The starting design is a 72-residue minibinder modelled against biotin--[acetyl-CoA-carboxylase] ligase from Desulfogranum marinum. All structures and binding effects described here are computed, and none has been measured.

Target sequence: MKILHIDDIASTNSYAKQLIRSTPDEPLLLVAQQQSGGKGQYGRIFSSPKGGLYFTILFQPLLQTKHLPLITLATGVACASCLVAETGLELTLKWPNDIYVAGKKLGGILCESEVVDSNHLPYVIIGVGLNINTTLVDYPSEIQSIVTTVREHTHLTFSLEVLLEKIVGQILDNIRILSSEPQIVLDQWQDYDYLYRRPVEYVAQQQVVCGTGDGITDSGCYKVIDSQGKIHQIVGGQLRPL

Starting design: MDDDDDNKDYDFRLTFDFSNAEIEIYIKRKDEEEWRLIYPRQFKNNEDAADEFEELYELFRQGKLDWRDFEL

This is the structural model for those sequences.
């Protein structure tokens, strides 16, 4: 895997999308020290000050199209399991792409696929941002109540290179498992589910659904049980704890 | 003989956003530089989106993806 180290960039995911146009034939790992335009879900900003871990994996997995969306969940499991092992913190995952400690956002995941022409398998872009060696003062004051960092909880710093190697390796291992035994990864994901048995609200367009988190389906959608016992399968929009 | 000569004037990009179950198709005339979004569609779940993505990808591979099927 070719590794590109970058001091400052707008977004590692955006740079990966530019590199797709050259049709790279080997996996790429893009690592930034900081990002000025870090991307969150729905166009939101992911604050990326120096001290966090920000990377993108760009490659063409041998994976059935129906399993591609599960890559986001597989990435979350890799991040959570590696961070538990390295830091001792209790990690949870907020469906579909948030990584939590103590109910606050430690990091986020953004994954997508792109087909460039008829001669290439789909590319997959796996973007990860993790708040590791930063402290709350490194972030805008308006988000300090909703984010956290590993350093805030452990009062220790960690080698970003060591974490990167372990997390990237585990992401790729989990994706290999998806090709034949996706339920193994999905079962692991459910062990980290922050919303399970928790009051939740789902807001999409002009719809609001309130209920209780009930885990993921075999296809990776989230289930919400309303007060009448009806199960709602969630995709897109905002799903949040109440 | 099933070549679609209309498609020879265009390049296509097909994207799948896993977080939003959204598929987009962009086109660009080969003699131009600007990509134009012609198909933004959000699905109720990733299973339905993945089924559509697979169908679109297969059409793309066969040279049968036609921009006129997606104009609104």
């Amino acid at each position: 895997m070719k590794i590109l180290h970058i001091d400052d960039i707008a977004s590692t995911n955006s740079y990966a999308k530019q590199l797709i146009r050259s049709t790279p034939d080997e996996p790429l790992l893009l690592v930034a020290q900081q990002q000025s335009g870090g991307k969150g879900q729905y166009g939101r900003i992911f604050s990326s000050p120096k001290g966090g871990l920000y990377f993108t994996i760009l490659f063409q997995p041998l994976l059935q199209t129906k399993h591609l969306p599960l890559i986001t969940l597989a990435t979350g499991v890799a991040c959570a399991s590696c961070l538990v092992a390295e830091t001792g913190l209790e990690l949870t995952l907020k469906w579909p792409n948030d990584i939590y400690v103590a109910g606050k956002k430690l990091g986020g995941i953004l994954c997508e696929s792109e087909v460039v022409d008829s001669n290439h398998l789909p590319y997959v872009i796996i973007g990860v941002g993790l708040n590791i060696n930063t402290t709350l003062v490194d972030y805008p004051s308006e988000i300090q109540s909703i984010v956290t960092t590993v350093r805030e909880h452990t009062h220790l710093t960690f080698s970003l290179e060591v974490l990167l190697e372990k997390i990237v390796g585990q992401i790729l291992d989990n994706i290999r498992i998806l090709s034949s035994e996706p339920q193994i990864v999905l079962d692991q994901w459910q062990d980290y589910d922050y919303l399970y048995r928790r009051p939740v609200e789902y807001v999409a367009q002009q719809q609001v659904v309130c209920g209780t988190g009930d885990g993921i389906t075999d296809s990776g959608c989230y289930k919400v049980i309303d007060s009448q016992g009806k199960i709602h399968q969630i995709v897109g929009g905002q799903l949040r704890p109440l | 003989m099933d070549d679609d000569d209309d498609n020879k004037d265009y390049d296509f990009r097909l994207t799948f956003d896993f977080s939003n179950a959204e598929i987009e198709i962009y086109i660009k005339r080969k003699d131009e530089e600007e990509w134009r979004l012609i198909y933004p569609r959000q699905f109720k779940n990733n299973e339905d989106a993945a089924d559509e993505f697979e169908e679109l990808y297969e059409l793309f591979r066969q040279g049968k993806l036609d921009w006129r099927d997606f104009e609104l």

The binder's first strand and the following loop run alongside a target strand, with binder L14, F16 and F18 forming backbone hydrogen bonds to target V115, S113 and C111, respectively. The binder's first helix covers target T65, K66, L68 and P69 and extends past V115 to the loop beyond it. Each candidate is made from, and compared with, the baseline, meaning the best design so far. Edited positions are always the binder's.

The first candidate has L to E at position 14 and K to Y at position 44. L14 packs against target V115, while K44 grazes target I234 and V235. The predicted effect is strongly negative. Y44 rests on target V235, and E14 keeps its backbone hydrogen bond but loses the packing. A carboxylate probably suits this nonpolar spot poorly, although either edit could be responsible.

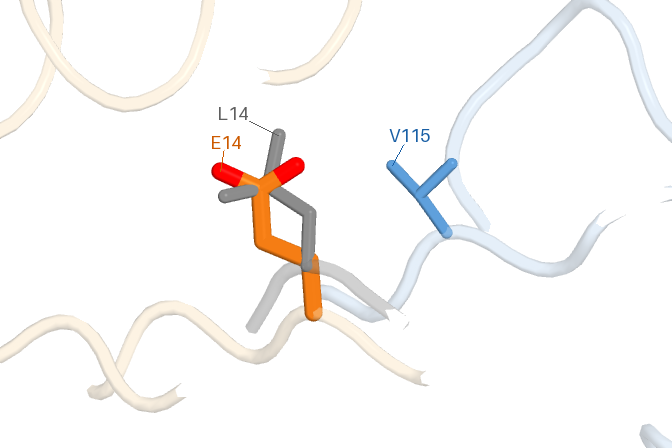
L to E at position 14 beside target V115, with the old side chain gray, the new one orange and the target blue. Dashes in these pictures mark polar contacts in a single prediction; a bond that most other predictions lack is treated as absent in the text.

Candidate 2 has R to H at position 13 and N to I at position 20. R13 forms a salt bridge with target E114 but lies near the like-charged target R21, and N20 touches target Y42. The predicted effect is neutral. H13 leans on target V116, and I20 stays on target Y42. Losing the salt bridge may be offset by relief from charge repulsion.

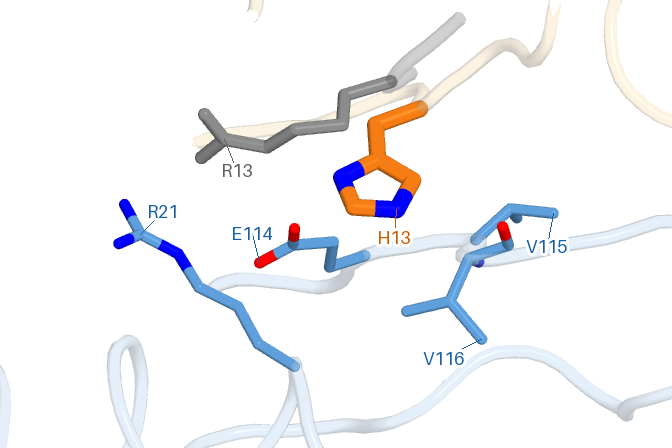
R to H at position 13, with target R21, E114, V115 and V116.

Candidate 3 has L to I at position 14, which touches target V115, and F to Y at position 53, which touches target T65, L68 and V115. Here the predicted effect is positive, and both edits enter the baseline. I14 preserves the leucine's contacts. Y53 keeps the ring's packing and adds hydrogen bonds to target S113 and the backbone of E114. Its hydroxyl plausibly satisfies polar groups beside a nonpolar patch, though I14 may also contribute.

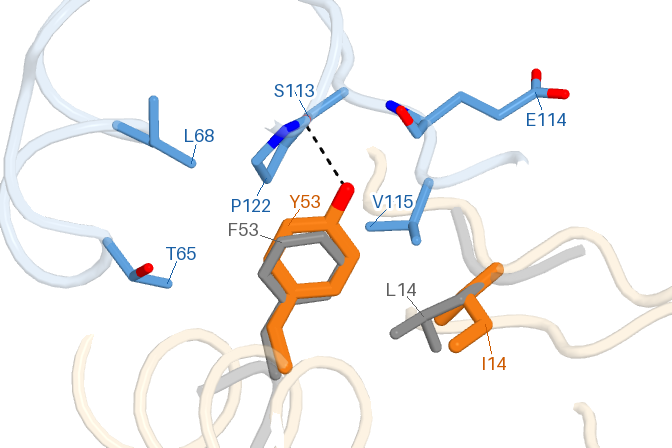
F to Y at position 53 and L to I at position 14, with target T65, L68, S113 to V115 and P122.

Candidate 4 has F to L at position 18 and A to L at position 21. F18 sits among target L68, P69 and C111 to S113, whereas A21 only brushes target V235. The pair has no appreciable predicted effect. L18 keeps the backbone bond and reaches target I71 but leaves P69 and S113, while L21 packs on target P69 and V235. The larger residue at 21 may compensate for the smaller one at 18.

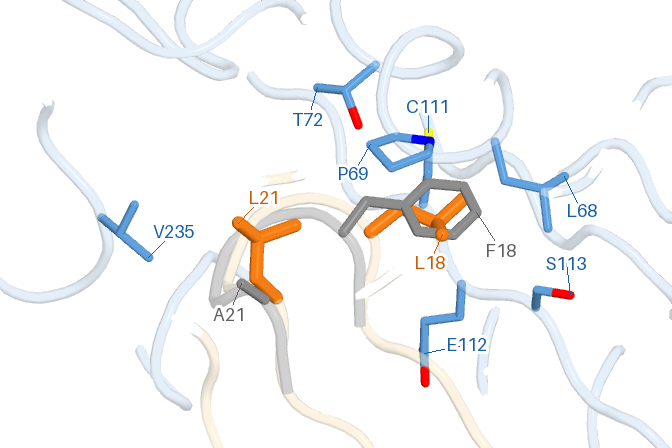
F to L at position 18 and A to L at position 21, with target L68, P69, T72, C111 to S113 and V235.

Candidate 5 has I to T at position 14, A to G at position 21, Y to F at position 57 and R to E at position 61. On the target, I14 touches V115, A21 grazes V235, R61 touches S118, and Y57 packs on V115 and P122 while hydrogen bonding to the H120 backbone. A strongly negative effect is predicted, and the binder cannot be placed reliably. Reduced nonpolar bulk at 14 is one possible cause among several.

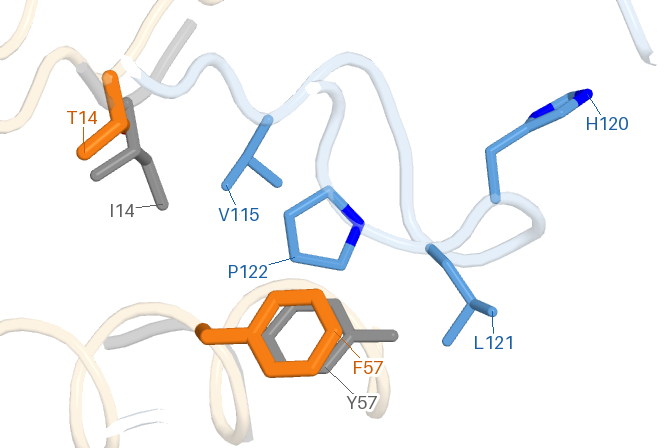
Y to F at position 57 and I to T at position 14, with target V115 and H120 to P122.

Candidate 6 has F to L at position 12, which skims target V115 and V116, and E to S at position 54, which rests on target T65. The predicted effect is negligible. L12 remains peripheral, and S54 hydrogen bonds to target T65, suggesting that neither position needs its original bulk.

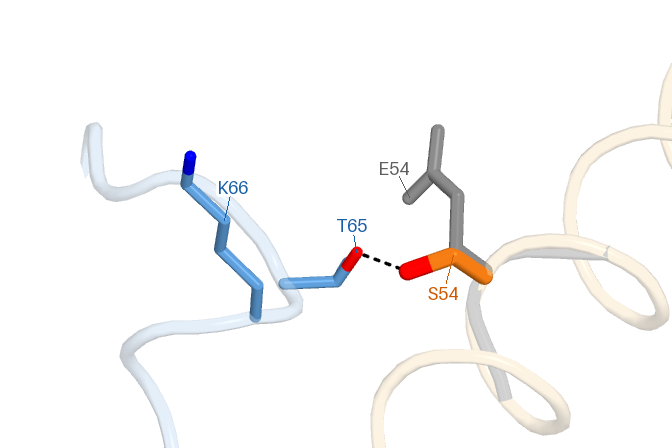
E to S at position 54, with target T65 and K66.

Candidate 7 has T to V at position 15, F to L at positions 16 and 18, and A to N at position 21. T15 touches target E114, F16 packs on target P69, F18 lies between the target's helix and strand, and A21 is close to target V235. Together they have a negative predicted effect. V15 stays on target E114 and the backbone pairing survives, but neither leucine packs on target P69, and N21 finds no stable partner. Uncovering the proline, which L21 covers in candidate 4, may explain the difference.

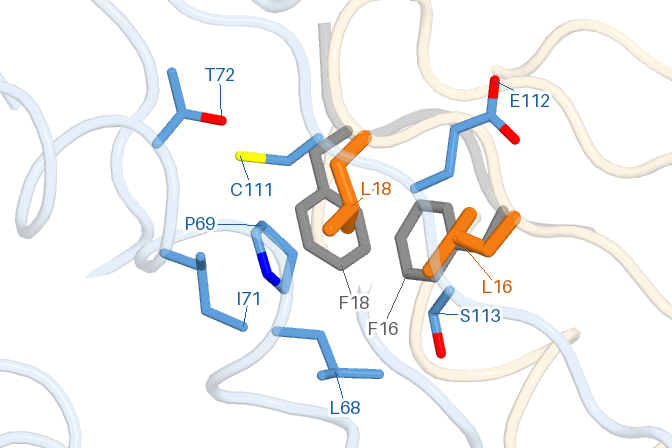
F to L at positions 18 and 16, with target L68, P69, I71, T72 and C111 to S113.

Candidate 8 has F to Y at position 18 and Y to V at position 53. Both original rings touch target L68 and S113, and Y53 also hydrogen bonds to the target strand. The predicted effect is sharply negative. Y18 retains its contacts, adds target I71 and hydrogen bonds to target S113, but V53 merely grazes target T65. The likelier cause is that valine is too short to replace the tyrosine's packing and lacks its hydroxyl.

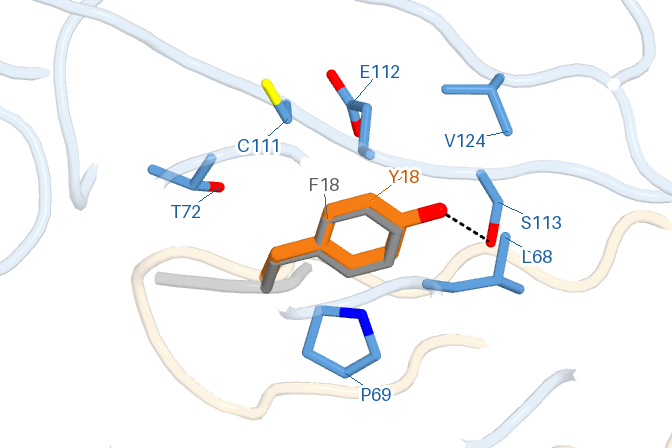
F to Y at position 18, with target L68, P69, T72, C111 to S113 and V124.

Candidate 9 has A to E at position 21, near target V235, and N to Q at position 46, which packs on target P69. The effect is predicted to be negative. Q46 stays on the proline, E21 brushes target Y42, and binder Y57 loses its bond to target H120. These small shifts offer no clear explanation.

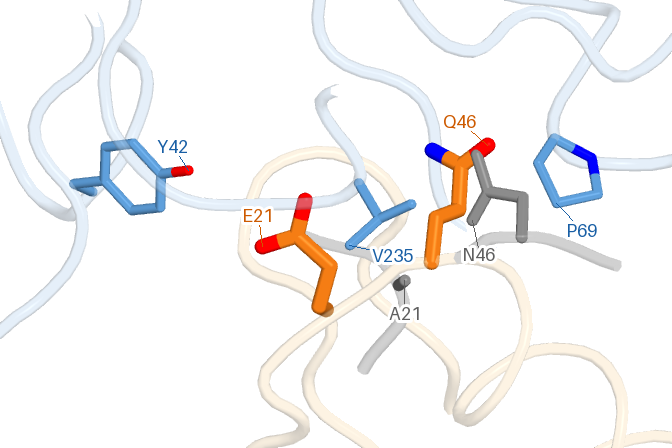
N to Q at position 46 and A to E at position 21, with target Y42, P69 and V235.

Candidate 10 has T to G at position 15 and N to W at position 46, replacing residues that touch target E114 and P69, respectively. This gives a negative predicted effect, even though W46 spreads over target P69, L70, L73, W95, P96 and G220. G15 makes little contact, and glycine's flexibility may weaken the pairing strand. Alternatively, the tryptophan may crowd the site.

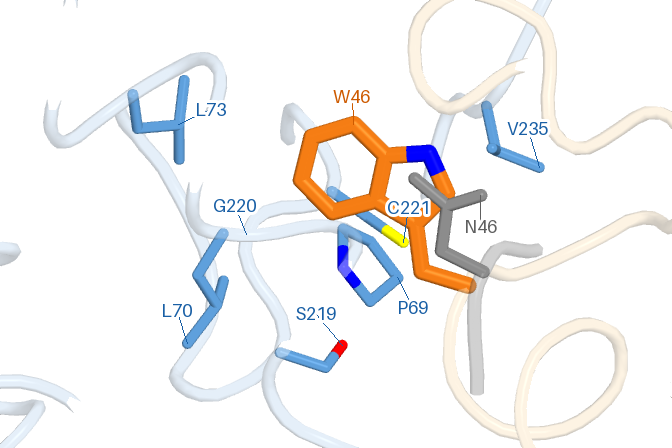
N to W at position 46, with target P69, L70, L73, S219 to C221 and V235.

Candidate 11 has N to F at position 45, which grazes target C221 and V235, and Y to F at position 53, which both packs and hydrogen bonds at the target strand. The predicted effect is negative. F45 lies on target Q233, while F53 packs well but makes no hydrogen bonds. This agrees with candidate 3 in favoring the hydroxyl, although the edit at 45 prevents a clean comparison.

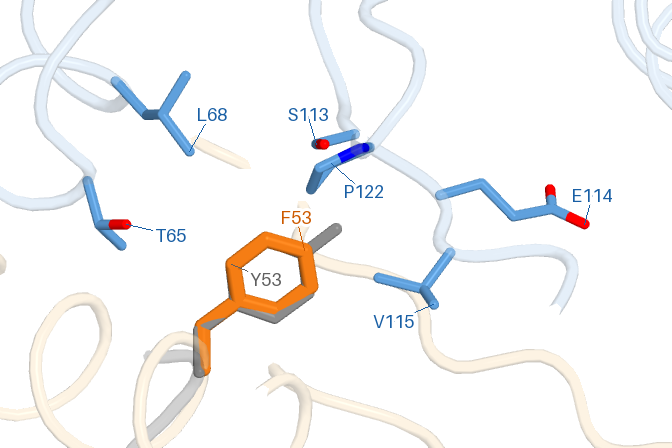
Y to F at position 53, with target T65, L68, S113 to V115 and P122.

Candidate 12 has D to S at position 17, F to Q at position 18, E to D at position 47 and Y to H at position 53. D17 skims target C111 and E112, E47 touches target S219, and F18 and Y53 flank target L68. The combined predicted effect is strongly negative, with no dependable binding orientation. Putting smaller, more polar side chains in place of both rings probably undermines the nonpolar center of the interface.

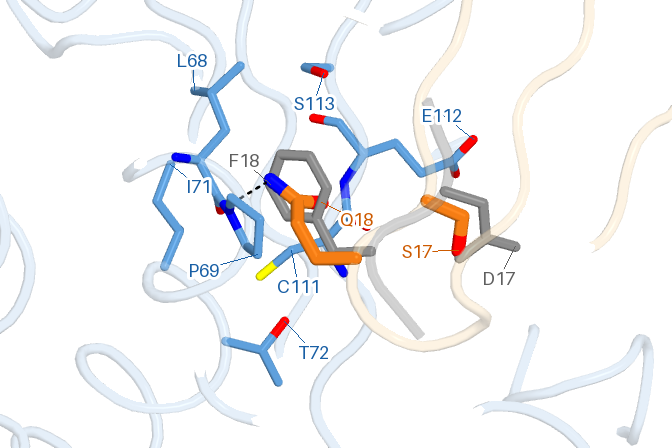
F to Q at position 18 and D to S at position 17, with target L68, P69, I71, T72 and C111 to S113.

Candidate 13 has F to W at position 16, A to S at position 21, Q to E at position 42 and A to Q at position 50. On the target, F16 packs on P69 and A50 on T65, while A21 and Q42 lightly touch V235 and G236, respectively. The predicted effect proves very negative. W16 adds target L68 and Q50 adds target K66, while S21 and E42 contribute little. Binder Y53 loses its packing on target T65 and L68, so the bulkier residues may be wedging the binder's helix away.

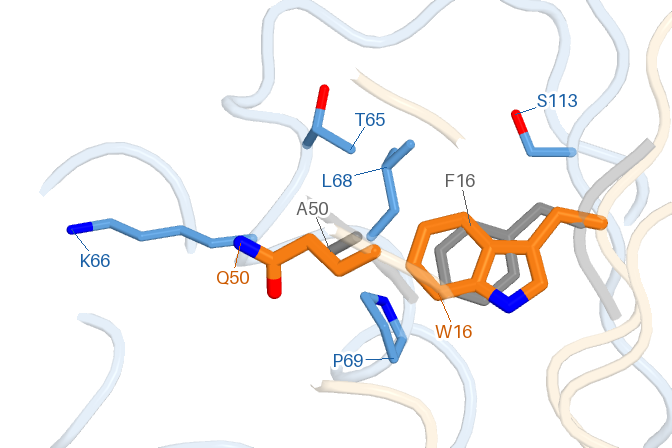
F to W at position 16 and A to Q at position 50, with target T65, K66, L68, P69 and S113.

Candidate 14 has N to K at position 20, A to K at position 21, N to S at position 45 and F to L at position 60. N20 touches target Y42, A21 and N45 graze target V235, and F60 lies along target V115 to D117. A positive effect is predicted, and all four edits join the baseline. The lysines make little or no contact. S45 packs on target V235 and pairs with its backbone, L60 settles on target D117 and S118, and binder Y53 gains a bond to the target V115 backbone. The added hydrogen bonding may account for the gain, but no single edit can be credited.

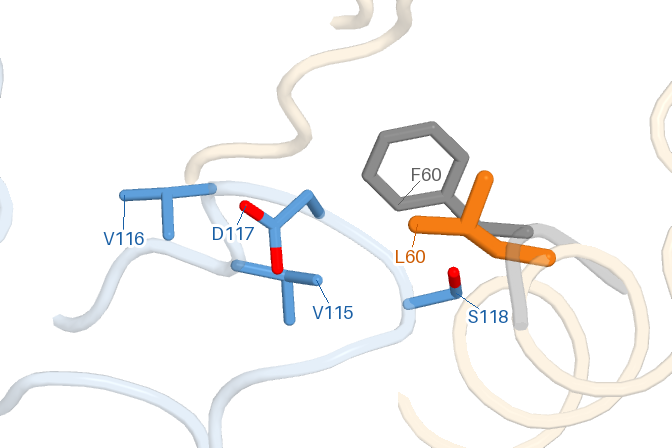
F to L at position 60, with target V115 to S118.

Candidate 15 has F to R at position 18, beside target L68, P69 and C111 to S113, and Y to R at position 57, on target V115 and P122. The predicted effect is severely negative, and the binder's placement becomes uncertain. Burying charged groups against these largely nonpolar surfaces is probably costly.

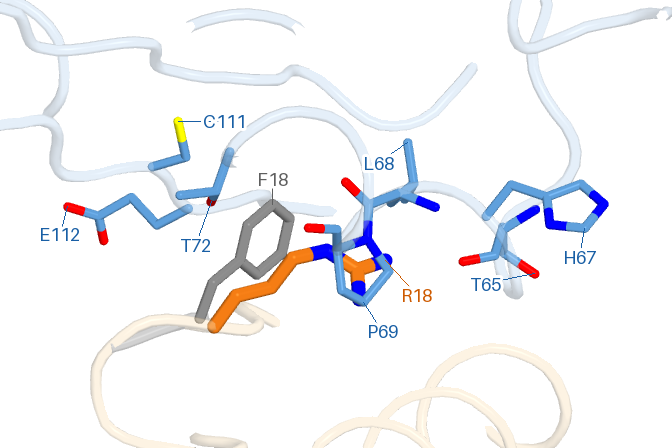
F to R at position 18, overlaid on the baseline's pose, with target T65, H67 to P69, T72, C111 and E112.

Candidate 16 has R to F at position 13, the salt-bridge partner of target E114, and W to E at position 35, which has no stable target contact. The predicted effect is essentially nil. F13 packs on target R21 and V116, and E35 forms a salt bridge with target R21. As in candidate 2, this edge seems to accept alternative interactions of similar value.

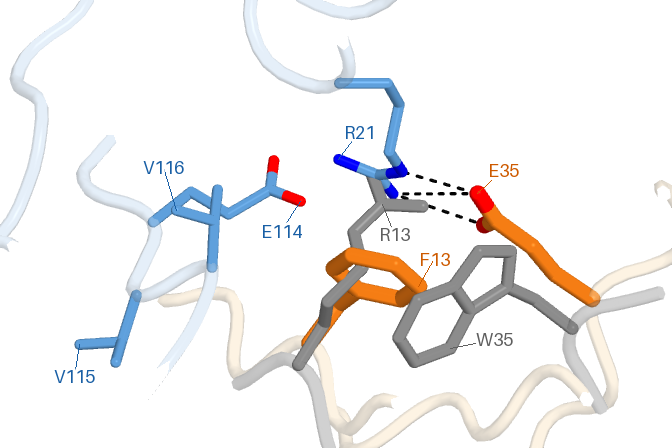
R to F at position 13 and W to E at position 35, with target R21 and E114 to V116.

The best design is candidate 14, which carries I14, K20, K21, S45, Y53 and L60. Its modelled interface is confident, and its predicted binding is far better than that of the starting design.

Final design: MDDDDDNKDYDFRITFDFSKKEIEIYIKRKDEEEWRLIYPRQFKSNEDAADEYEELYELLRQGKLDWRDFEL

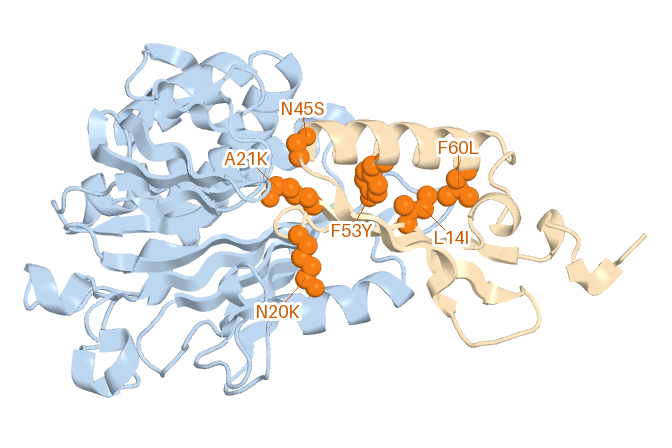
The final complex, with the target pale blue, the binder pale orange and side chains that differ from the start as orange spheres.

The predictions favor a binder that pairs its backbone with target V115, S113 and C111 through positions 14, 16 and 18, and covers the neighboring nonpolar surface. Leucine or isoleucine suits position 14, and phenylalanine suits 16 and 18, with leucine tolerated at 18 when accompanied by L21. Tyrosine is favored at 53, where its ring packs on target L68 and V115 and its hydroxyl can bond to the target strand. Y57 covers target V115 and P122, and the best design adds backbone pairing from K44 and S45 to target G236 and V235. Positions 12, 13, 20, 35 and 54 appear more permissive.

Because the edits come in groups, the cautions are inferences. The predictions disfavor polar or charged replacements for the nonpolar residue at 14, glutamine or arginine at 18, arginine at 57, loss of the tyrosine at 53, glycine at 15, and extra bulk at 16, 46 or 50, even where it creates new contacts.